# Mutating an antibody Fv against a MoaF-like domain-containing protein

The target is a MoaF-like domain-containing protein.

Target sequence: MITQLTGRSYRFDLGDLLVRFTFDSPTQGSFVVVQGAGLAPDGHAETVALNLQEIREGVFLNSWTEASGATVTHLEDFENGKLYSNVTVDGTLHHFVGTIKEA

Starting Fv, numbered sequentially along each chain: VH: QVQLVQSGAEVKKPGASVKVSCKASGYTYTNYNIHWVRQAPGQGLEWMGRIFHLRPTPKYAPRLQDRVTMTRDTSTSTVYMELSSLRSEDTAVYYCARLVNNEDIPEDYWGQGTTVTVSS VL: DVVMTQSPLSLPVTLGQPASISCKSSQSLVDEFGDIKLNWFQQRPGQSPRRLIYELSNRDSGVPDRFSGSGSGTDFTLKISRVEAEDVGVYYCMQNLEPSLTFGQGTRLEIK

Structure prediction before any mutation:
Amino acid sequence: MITQLTGRSYRFDLGDLLVRFTFDSPTQGSFVVVQGAGLAPDGHAETVALNLQEIREGVFLNSWTEASGATVTHLEDFENGKLYSNVTVDGTLHHFVGTIKEA
Amino acid sequence: QVQLVQSGAEVKKPGASVKVSCKASGYTYTNYNIHWVRQAPGQGLEWMGRIFHLRPTPKYAPRLQDRVTMTRDTSTSTVYMELSSLRSEDTAVYYCARLVNNEDIPEDYWGQGTTVTVSS
Amino acid sequence: DVVMTQSPLSLPVTLGQPASISCKSSQSLVDEFGDIKLNWFQQRPGQSPRRLIYELSNRDSGVPDRFSGSGSGTDFTLKISRVEAEDVGVYYCMQNLEPSLTFGQGTRLEIK
Repeated sequence: MITQLTGRSYRFDLGDLLVRFTFDSPTQGSFVVVQGAGLAPDGHAETVALNLQEIREGVFLNSWTEASGATVTHLEDFENGKLYSNVTVDGTLHHFVGTIKEA
Repeated sequence: QVQLVQSGAEVKKPGASVKVSCKASGYTYTNYNIHWVRQAPGQGLEWMGRIFHLRPTPKYAPRLQDRVTMTRDTSTSTVYMELSSLRSEDTAVYYCARLVNNEDIPEDYWGQGTTVTVSS
Repeated sequence: DVVMTQSPLSLPVTLGQPASISCKSSQSLVDEFGDIKLNWFQQRPGQSPRRLIYELSNRDSGVPDRFSGSGSGTDFTLKISRVEAEDVGVYYCMQNLEPSLTFGQGTRLEIK
């Protein structure tokens, strides 16, 4: 299941926060911030080391730390196209709910 | 049920400032932008700016950026829009709005509007 | 700045007949995912605006299916298949491709 994500890109749409995310490998992802919601600059791009765990078929717990020190924890439900995201920036935890579509 | 409740009508003189509040209630998430949109009498909608409730990095319309300030008070779930150096052309109804743009949350919410009248 | 231009500005319609409102943008509204960042709002007399359509053709919750949106990267249409009395109001298109949002000038729909 994790290997089925490799090479594929997704629209992570959290309403005001919109990200294009690519699974480069089971342990590496690359993203572009399309709309940063004041948390990150629009157009910001980064490659990150992933902790990616399939917790049930088609549902992944995915987390990483960004160069800024921000942390991201996702519950990515590819079966239902649903995304739950917890983003910590400057010691503040932000909760988002949204959708996943293949880009 | 989510509501955006705005402060009451204001009458101001040219050169003054006005500060309009917008309080969210019935709402468990404050992680979305609040936009401010105004409408002069008989005119269309004009976007003024937006603020993310939990992180105060506002974005303003270029035409207003020198006169508008948006702030927040997270403890009361309230955002504020302040417009300085008022002119008669600033007479309008001022709305706050949550304009979430994804299918998982396919609703917008608007405040009731705040009438600001600028007259000498 | 993206300029949004609506036509007509005034639209008298007979009850039960179709209505169509045009909106044009000064630049393409297609984002990097191929989504078109064009929205439609309704403002009934004396009320706050309400979104009807987001991303070209998706109806908001509770919006009747007689409302539909369509178009291309710069030319957009809102259609009402059968106008009802409650549809009276002003309709606005709006782009959210750029961080600074812009609205069209509005189309006033009236029952004649």

All structures and binding outcomes here are computed predictions, untested by experiment.

## Loops of both chains

Step 1 is heavy-chain Y29->Q in CDR-H1. The starting design, the first baseline, has no reliable placement on the target, so its residues have no assignable partners. The mutation is expected to hurt. The placement stays uncertain, and contacts cannot explain the result.

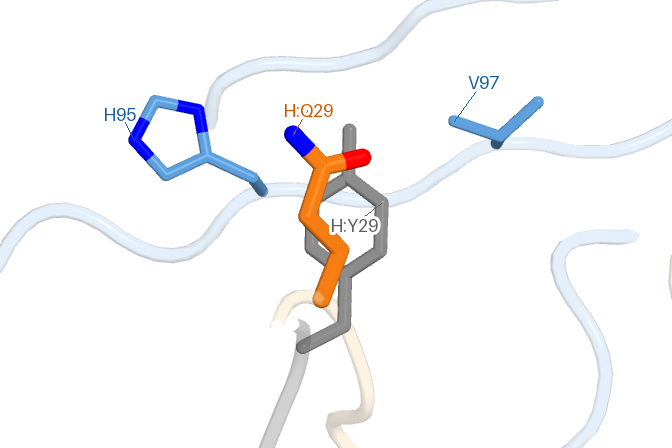
Heavy-chain Y29->Q near target H95 and V97, with the old side chain gray, the new one orange and target residues blue. In every panel, a dashed line is a polar contact in that particular model; the text follows the consensus of the predictions, so the two can differ.

Step 2 tries heavy-chain L54->F + N101->S, in CDR-H2 and CDR-H3. The predicted effect is negative. With an aromatic ring in one loop and a shorter polar group in the other, the Fv still finds no definite site.

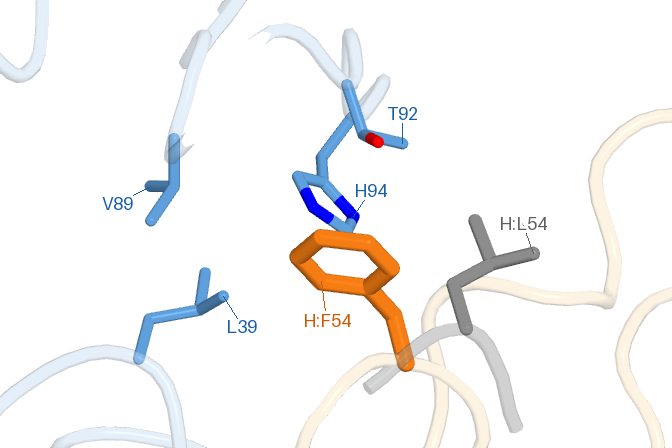
Heavy-chain L54->F with target L39, V89, T92 and H94.

Step 3 pairs heavy-chain N102->R + light-chain F33->Q, adding a charge to CDR-H3 and removing a ring from CDR-L1. This is expected to be a weaker binder. No dependable pose emerges to show why.

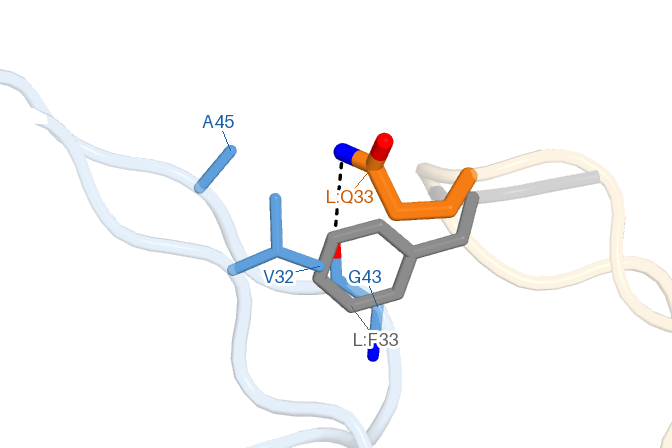
Light-chain F33->Q near target V32, G43 and A45, with the old binder overlaid on the new pose.

Step 4, heavy-chain R55->G, removes a long, charged side chain from CDR-H2. It is predicted to be damaging, and the binding mode remains unresolved.

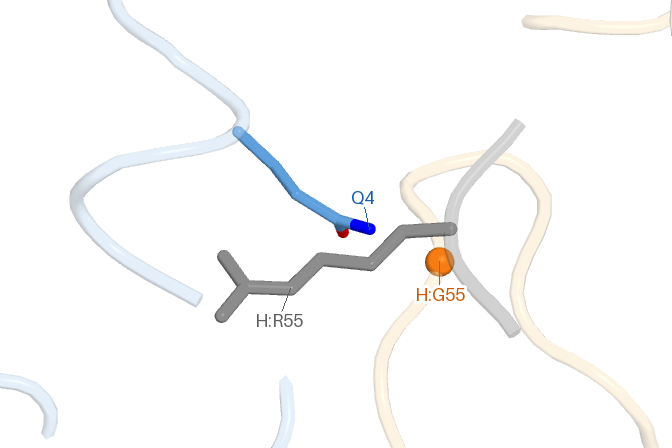
Heavy-chain R55->G near target Q4, with the old binder overlaid on the new pose.

Step 5 makes light-chain F33->M + D35->Y, shifting an aromatic ring along CDR-L1 and removing an acid. The pair is expected to hurt. Its contacts are too uncertain to interpret.

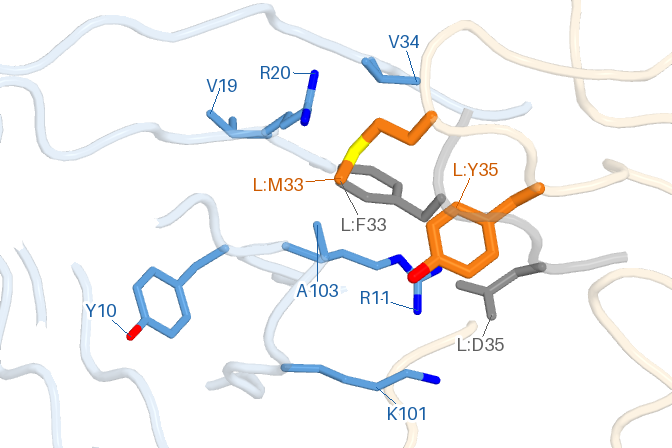
Light-chain F33->M + D35->Y with target residues including R11, V19, R20 and V34.

Step 6 combines heavy-chain L54->Y + light-chain N96->D, enlarging a CDR-H2 residue and adding an acid to CDR-L3. The predicted effect is negative, again without a trustworthy pose. The starting design remains the baseline.

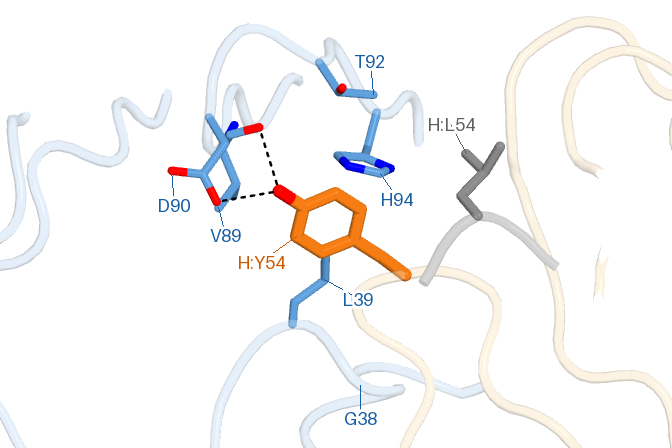
Heavy-chain L54->Y near target L39, D90 and H94, with the old binder overlaid on the new pose.

## CDR-H1 and CDR-L1

Step 7 is heavy-chain N31->S, shortening a CDR-H1 residue whose partners are unknown. It is predicted to be advantageous and becomes the baseline. The Fv now has a credible pose: heavy-chain S31 lies against target F96 and hydrogen-bonds to the backbone of target H95 through both its own backbone and its hydroxyl. Serine's short reach probably lets both bonds form at once along this strand.

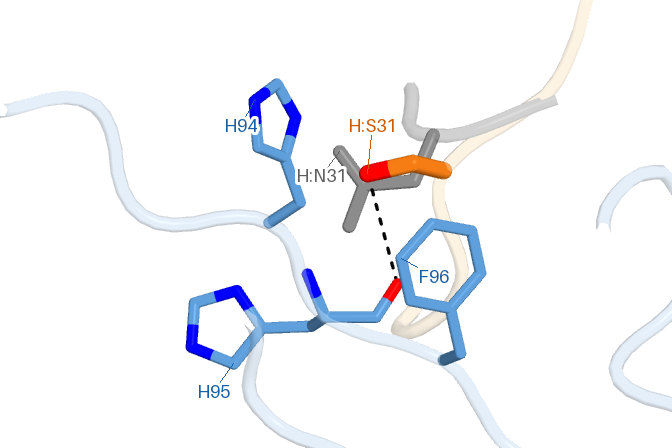
Heavy-chain N31->S with target H94, H95 and F96.

Step 8 is heavy-chain N33->L + light-chain D31->N. The old asparagine rests on target D16, hydrogen-bonding through backbone and side chain, while the old aspartate grazes target L18. The variant is expected to be a stronger binder, and both mutations are kept.

The leucine retains the packing and backbone bond, and light-chain N31 brushes target L18 and V34. Heavy-chain T30 loses a bond to the target V97 backbone, but light-chain K37 no longer sits close to the similarly charged target R11. Reduced repulsion may contribute, though neither mutation can be credited alone.

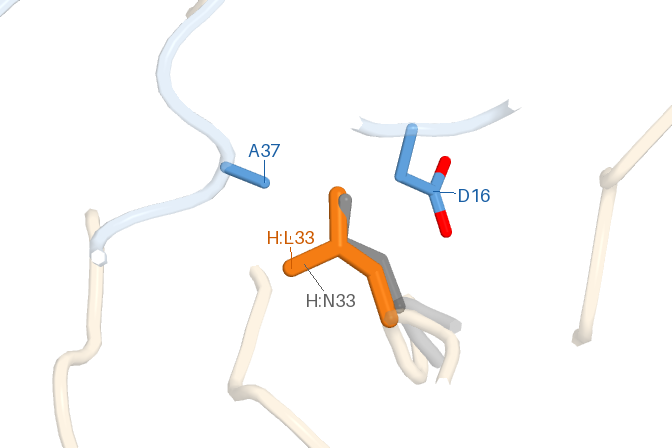
Heavy-chain N33->L with target D16 and A37.

## Charged and polar positions around the interface

Step 9 is heavy-chain R55->Y. The arginine lies against target D90 in a salt bridge. The swap is expected to hurt. Tyrosine packs against target V89 and D90, and heavy-chain L33 gains target A37, but these contacts apparently do not compensate for keeping a bulky group without its charge pairing.

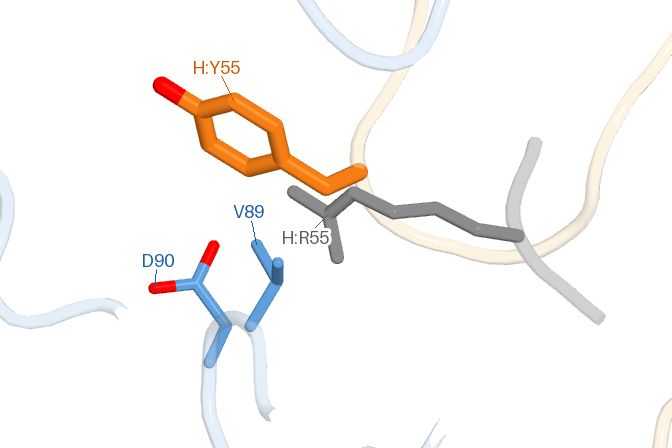
Heavy-chain R55->Y near target V89 and D90, with the old binder overlaid on the new pose.

Step 10 tries heavy-chain D104->A + light-chain K37->E. The aspartate forms a salt bridge with target K82, and the lysine just reaches target Q35. Together the mutations are predicted to be damaging. Alanine sits on target G98, glutamate has no consistent partner, and heavy-chain R55 gains target L39. The lost bridge is a plausible cause, but it is not isolated.

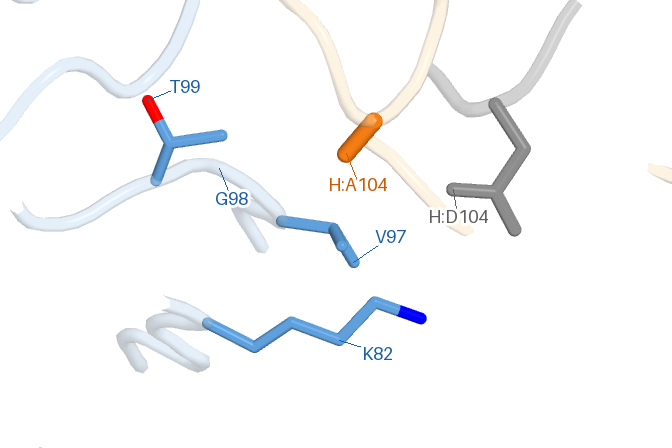
Heavy-chain D104->A with target K82, V97, G98 and T99.

Step 11, heavy-chain R55->A, again replaces the partner of target D90. It is predicted to be tolerated, and the baseline stays. Alanine only skims target L39 and H94, suggesting that shedding bulk roughly offsets losing the salt bridge.

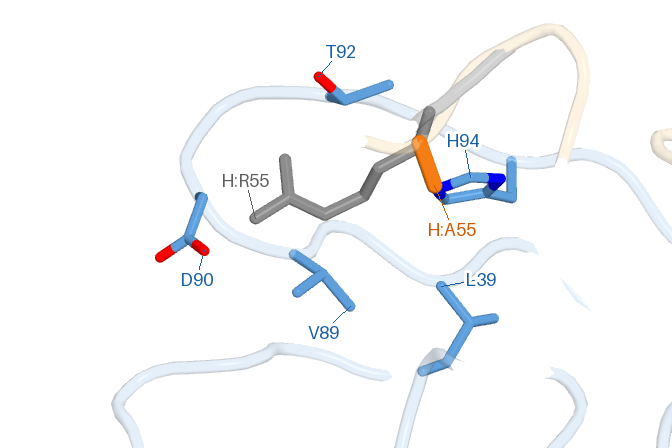
Heavy-chain R55->A with target L39, V89, D90, T92 and H94.

Step 12 tests light-chain N96->D alone, at a residue in faint contact with target Q35. The predicted effect is neutral, and the mutation is not kept. Aspartate makes the same marginal contact, which may be why its charge matters little. Heavy-chain Y29 gains a hydrogen bond to target H95 and heavy-chain T30 meets target V97, without net benefit.

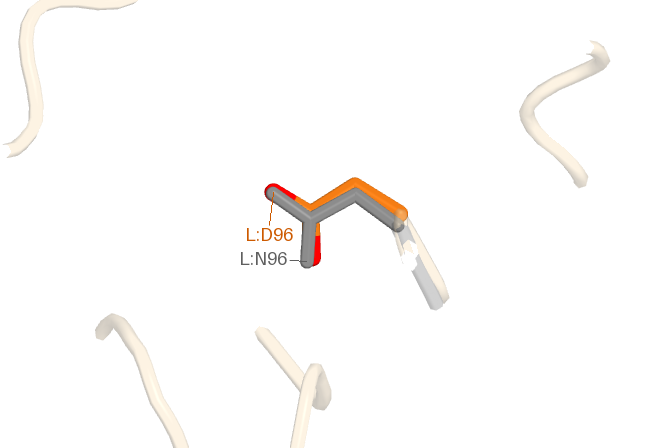
Light-chain N96->D, with no target residue near enough to draw.

## CDR-H2 and neighboring CDR-H1

Step 13 is heavy-chain F52->D. The ring nestles against target A37, L39 and F96. A weaker binder is expected. Aspartate keeps only a glancing contact with target L39, and a small charged group probably suits this hydrophobic patch poorly.

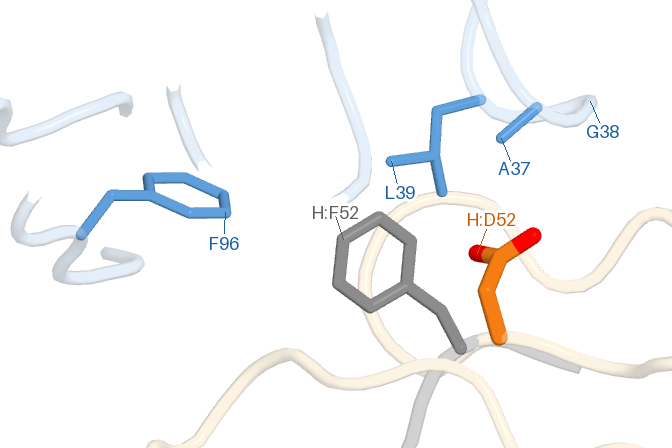
Heavy-chain F52->D with target A37, G38, L39 and F96.

Step 14 repeats heavy-chain R55->G, now with the arginine bridged to target D90. Here it is expected to help, and it enters the baseline. Glycine merely grazes target H94, so direct contacts do not explain the gain. Minimal bulk or extra backbone freedom may let the loop settle. Any such benefit seems to depend on the surrounding design, given the opposite result in step 4.

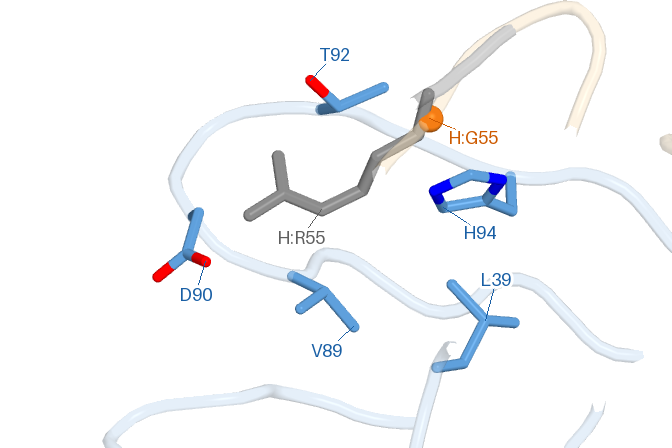
Heavy-chain R55->G with target L39, V89, D90, T92 and H94.

Step 15 makes heavy-chain S31->N + T57->I. The serine packs against target H94 and F96, bonding to H94 and twice to the H95 backbone, while the threonine brushes target G38. The predicted effect is negative.

Asparagine loses the side-chain bond to target H95 and the packing on target H94, and isoleucine adds no contact. Heavy-chain T30 and light-chain N31 and N96 gain contacts with target V97, V34 and Q35, respectively, yet these fall short. Step 7 suggests that losing serine matters, although isoleucine may share the cost.

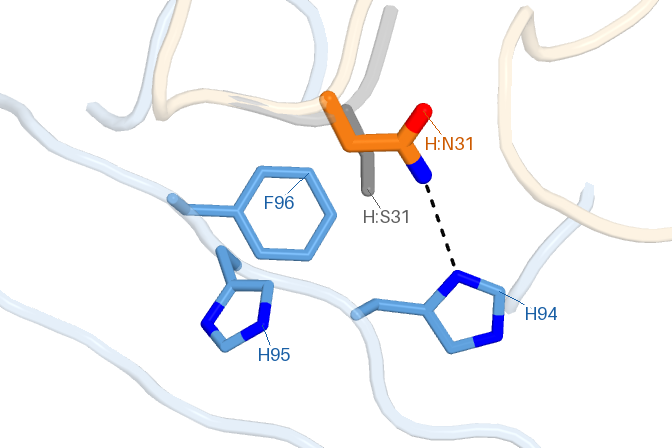
Heavy-chain S31->N with target H94, H95 and F96.

Step 16 is heavy-chain L54->S + P58->T. The leucine lightly touches target T92 and H94, and the proline has no persistent partner. The pair is predicted to be advantageous and is carried forward.

Heavy-chain S54 now hydrogen-bonds to target H94, while heavy-chain S31 gives up its bond there. Heavy-chain F52 gains packing on that histidine, as does light-chain N31 on target V34. Serine may fit the histidine better than leucine does. The new threonine makes no steady contact, but replacing proline could reshape the loop, so credit stays with the pair.

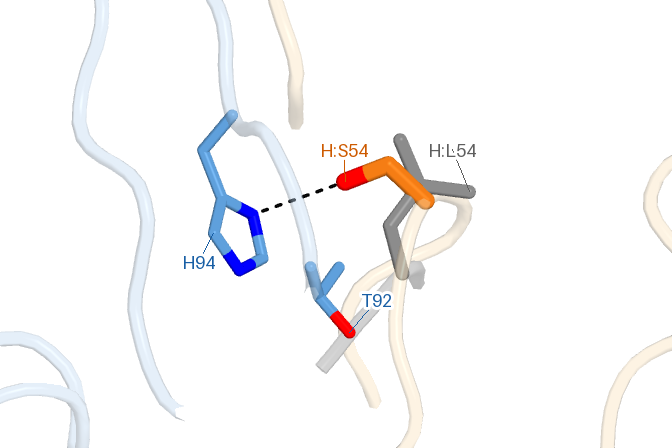
Heavy-chain L54->S with target T92 and H94.

Step 17 tries heavy-chain T57->L, where the threonine now rests on target G38. This is expected to hurt. Leucine leans on target L39 instead, heavy-chain V100 loses its packing on target D16, and heavy-chain E103 gains a salt bridge to target K101. These remote changes suggest that the larger side chain shifts the Fv unfavorably.

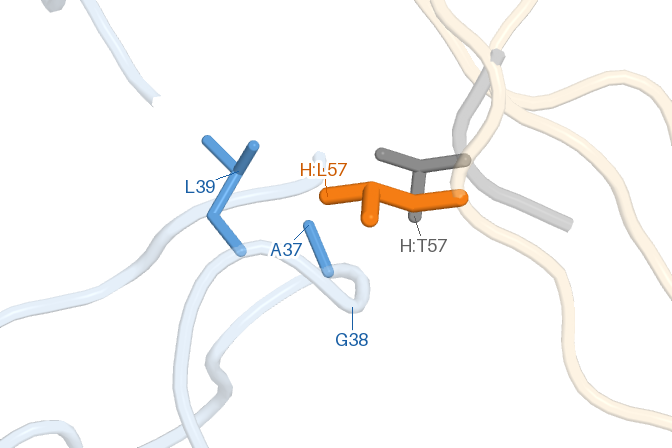
Heavy-chain T57->L with target A37, G38 and L39.

## The whole interface

The best design comes from step 16 and carries heavy-chain N31->S + N33->L + L54->S + R55->G + P58->T with light-chain D31->N. Its interface is confidently modelled, and it is expected to be a far stronger binder than the start.

Final sequence: VH: QVQLVQSGAEVKKPGASVKVSCKASGYTYTSYLIHWVRQAPGQGLEWMGRIFHSGPTTKYAPRLQDRVTMTRDTSTSTVYMELSSLRSEDTAVYYCARLVNNEDIPEDYWGQGTTVTVSS VL: DVVMTQSPLSLPVTLGQPASISCKSSQSLVNEFGDIKLNWFQQRPGQSPRRLIYELSNRDSGVPDRFSGSGSGTDFTLKISRVEAEDVGVYYCMQNLEPSLTFGQGTRLEIK

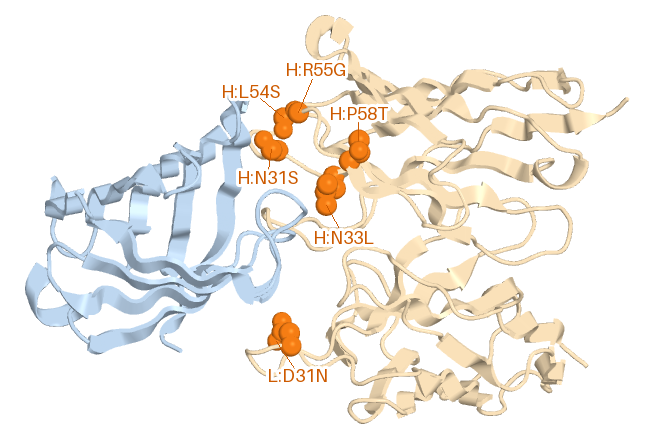
The whole final complex, with the target pale blue, the binder pale orange and side chains that differ from the start as orange spheres.

The predictions favor a binder that lays CDR-H1 along the target strand from H94 to V97. Serine at heavy-chain 31 bonds to that strand's backbone, while heavy-chain Y29 packs against target H95 and V97 and bonds to target N86 and H95. In CDR-H2, they favor aromatic heavy-chain F52 over target A37, L39, H94 and F96, with compact neighbors: glycine at heavy-chain 55 and threonine at 57. Heavy-chain S54 by target H94 and heavy-chain L33 by target D16 also fit, though their support comes from paired mutations.

Other positions contribute in the model but are not tested singly. Heavy-chain V100 covers target G15 and D16, and heavy-chain N102 bonds to the backbones of target L14 and V97. Light-chain F33 spreads its ring over a broad patch including target L18, V19, R20 and V34, while light-chain D35 pairs its charge with target R11.

On the heavy chain, the predictions argue against an acid at 52, a bulky ring at 55, leucine at 57 and asparagine at 31. They also caution against judging by salt bridges alone: a design can lose one and improve, or gain one and fall behind.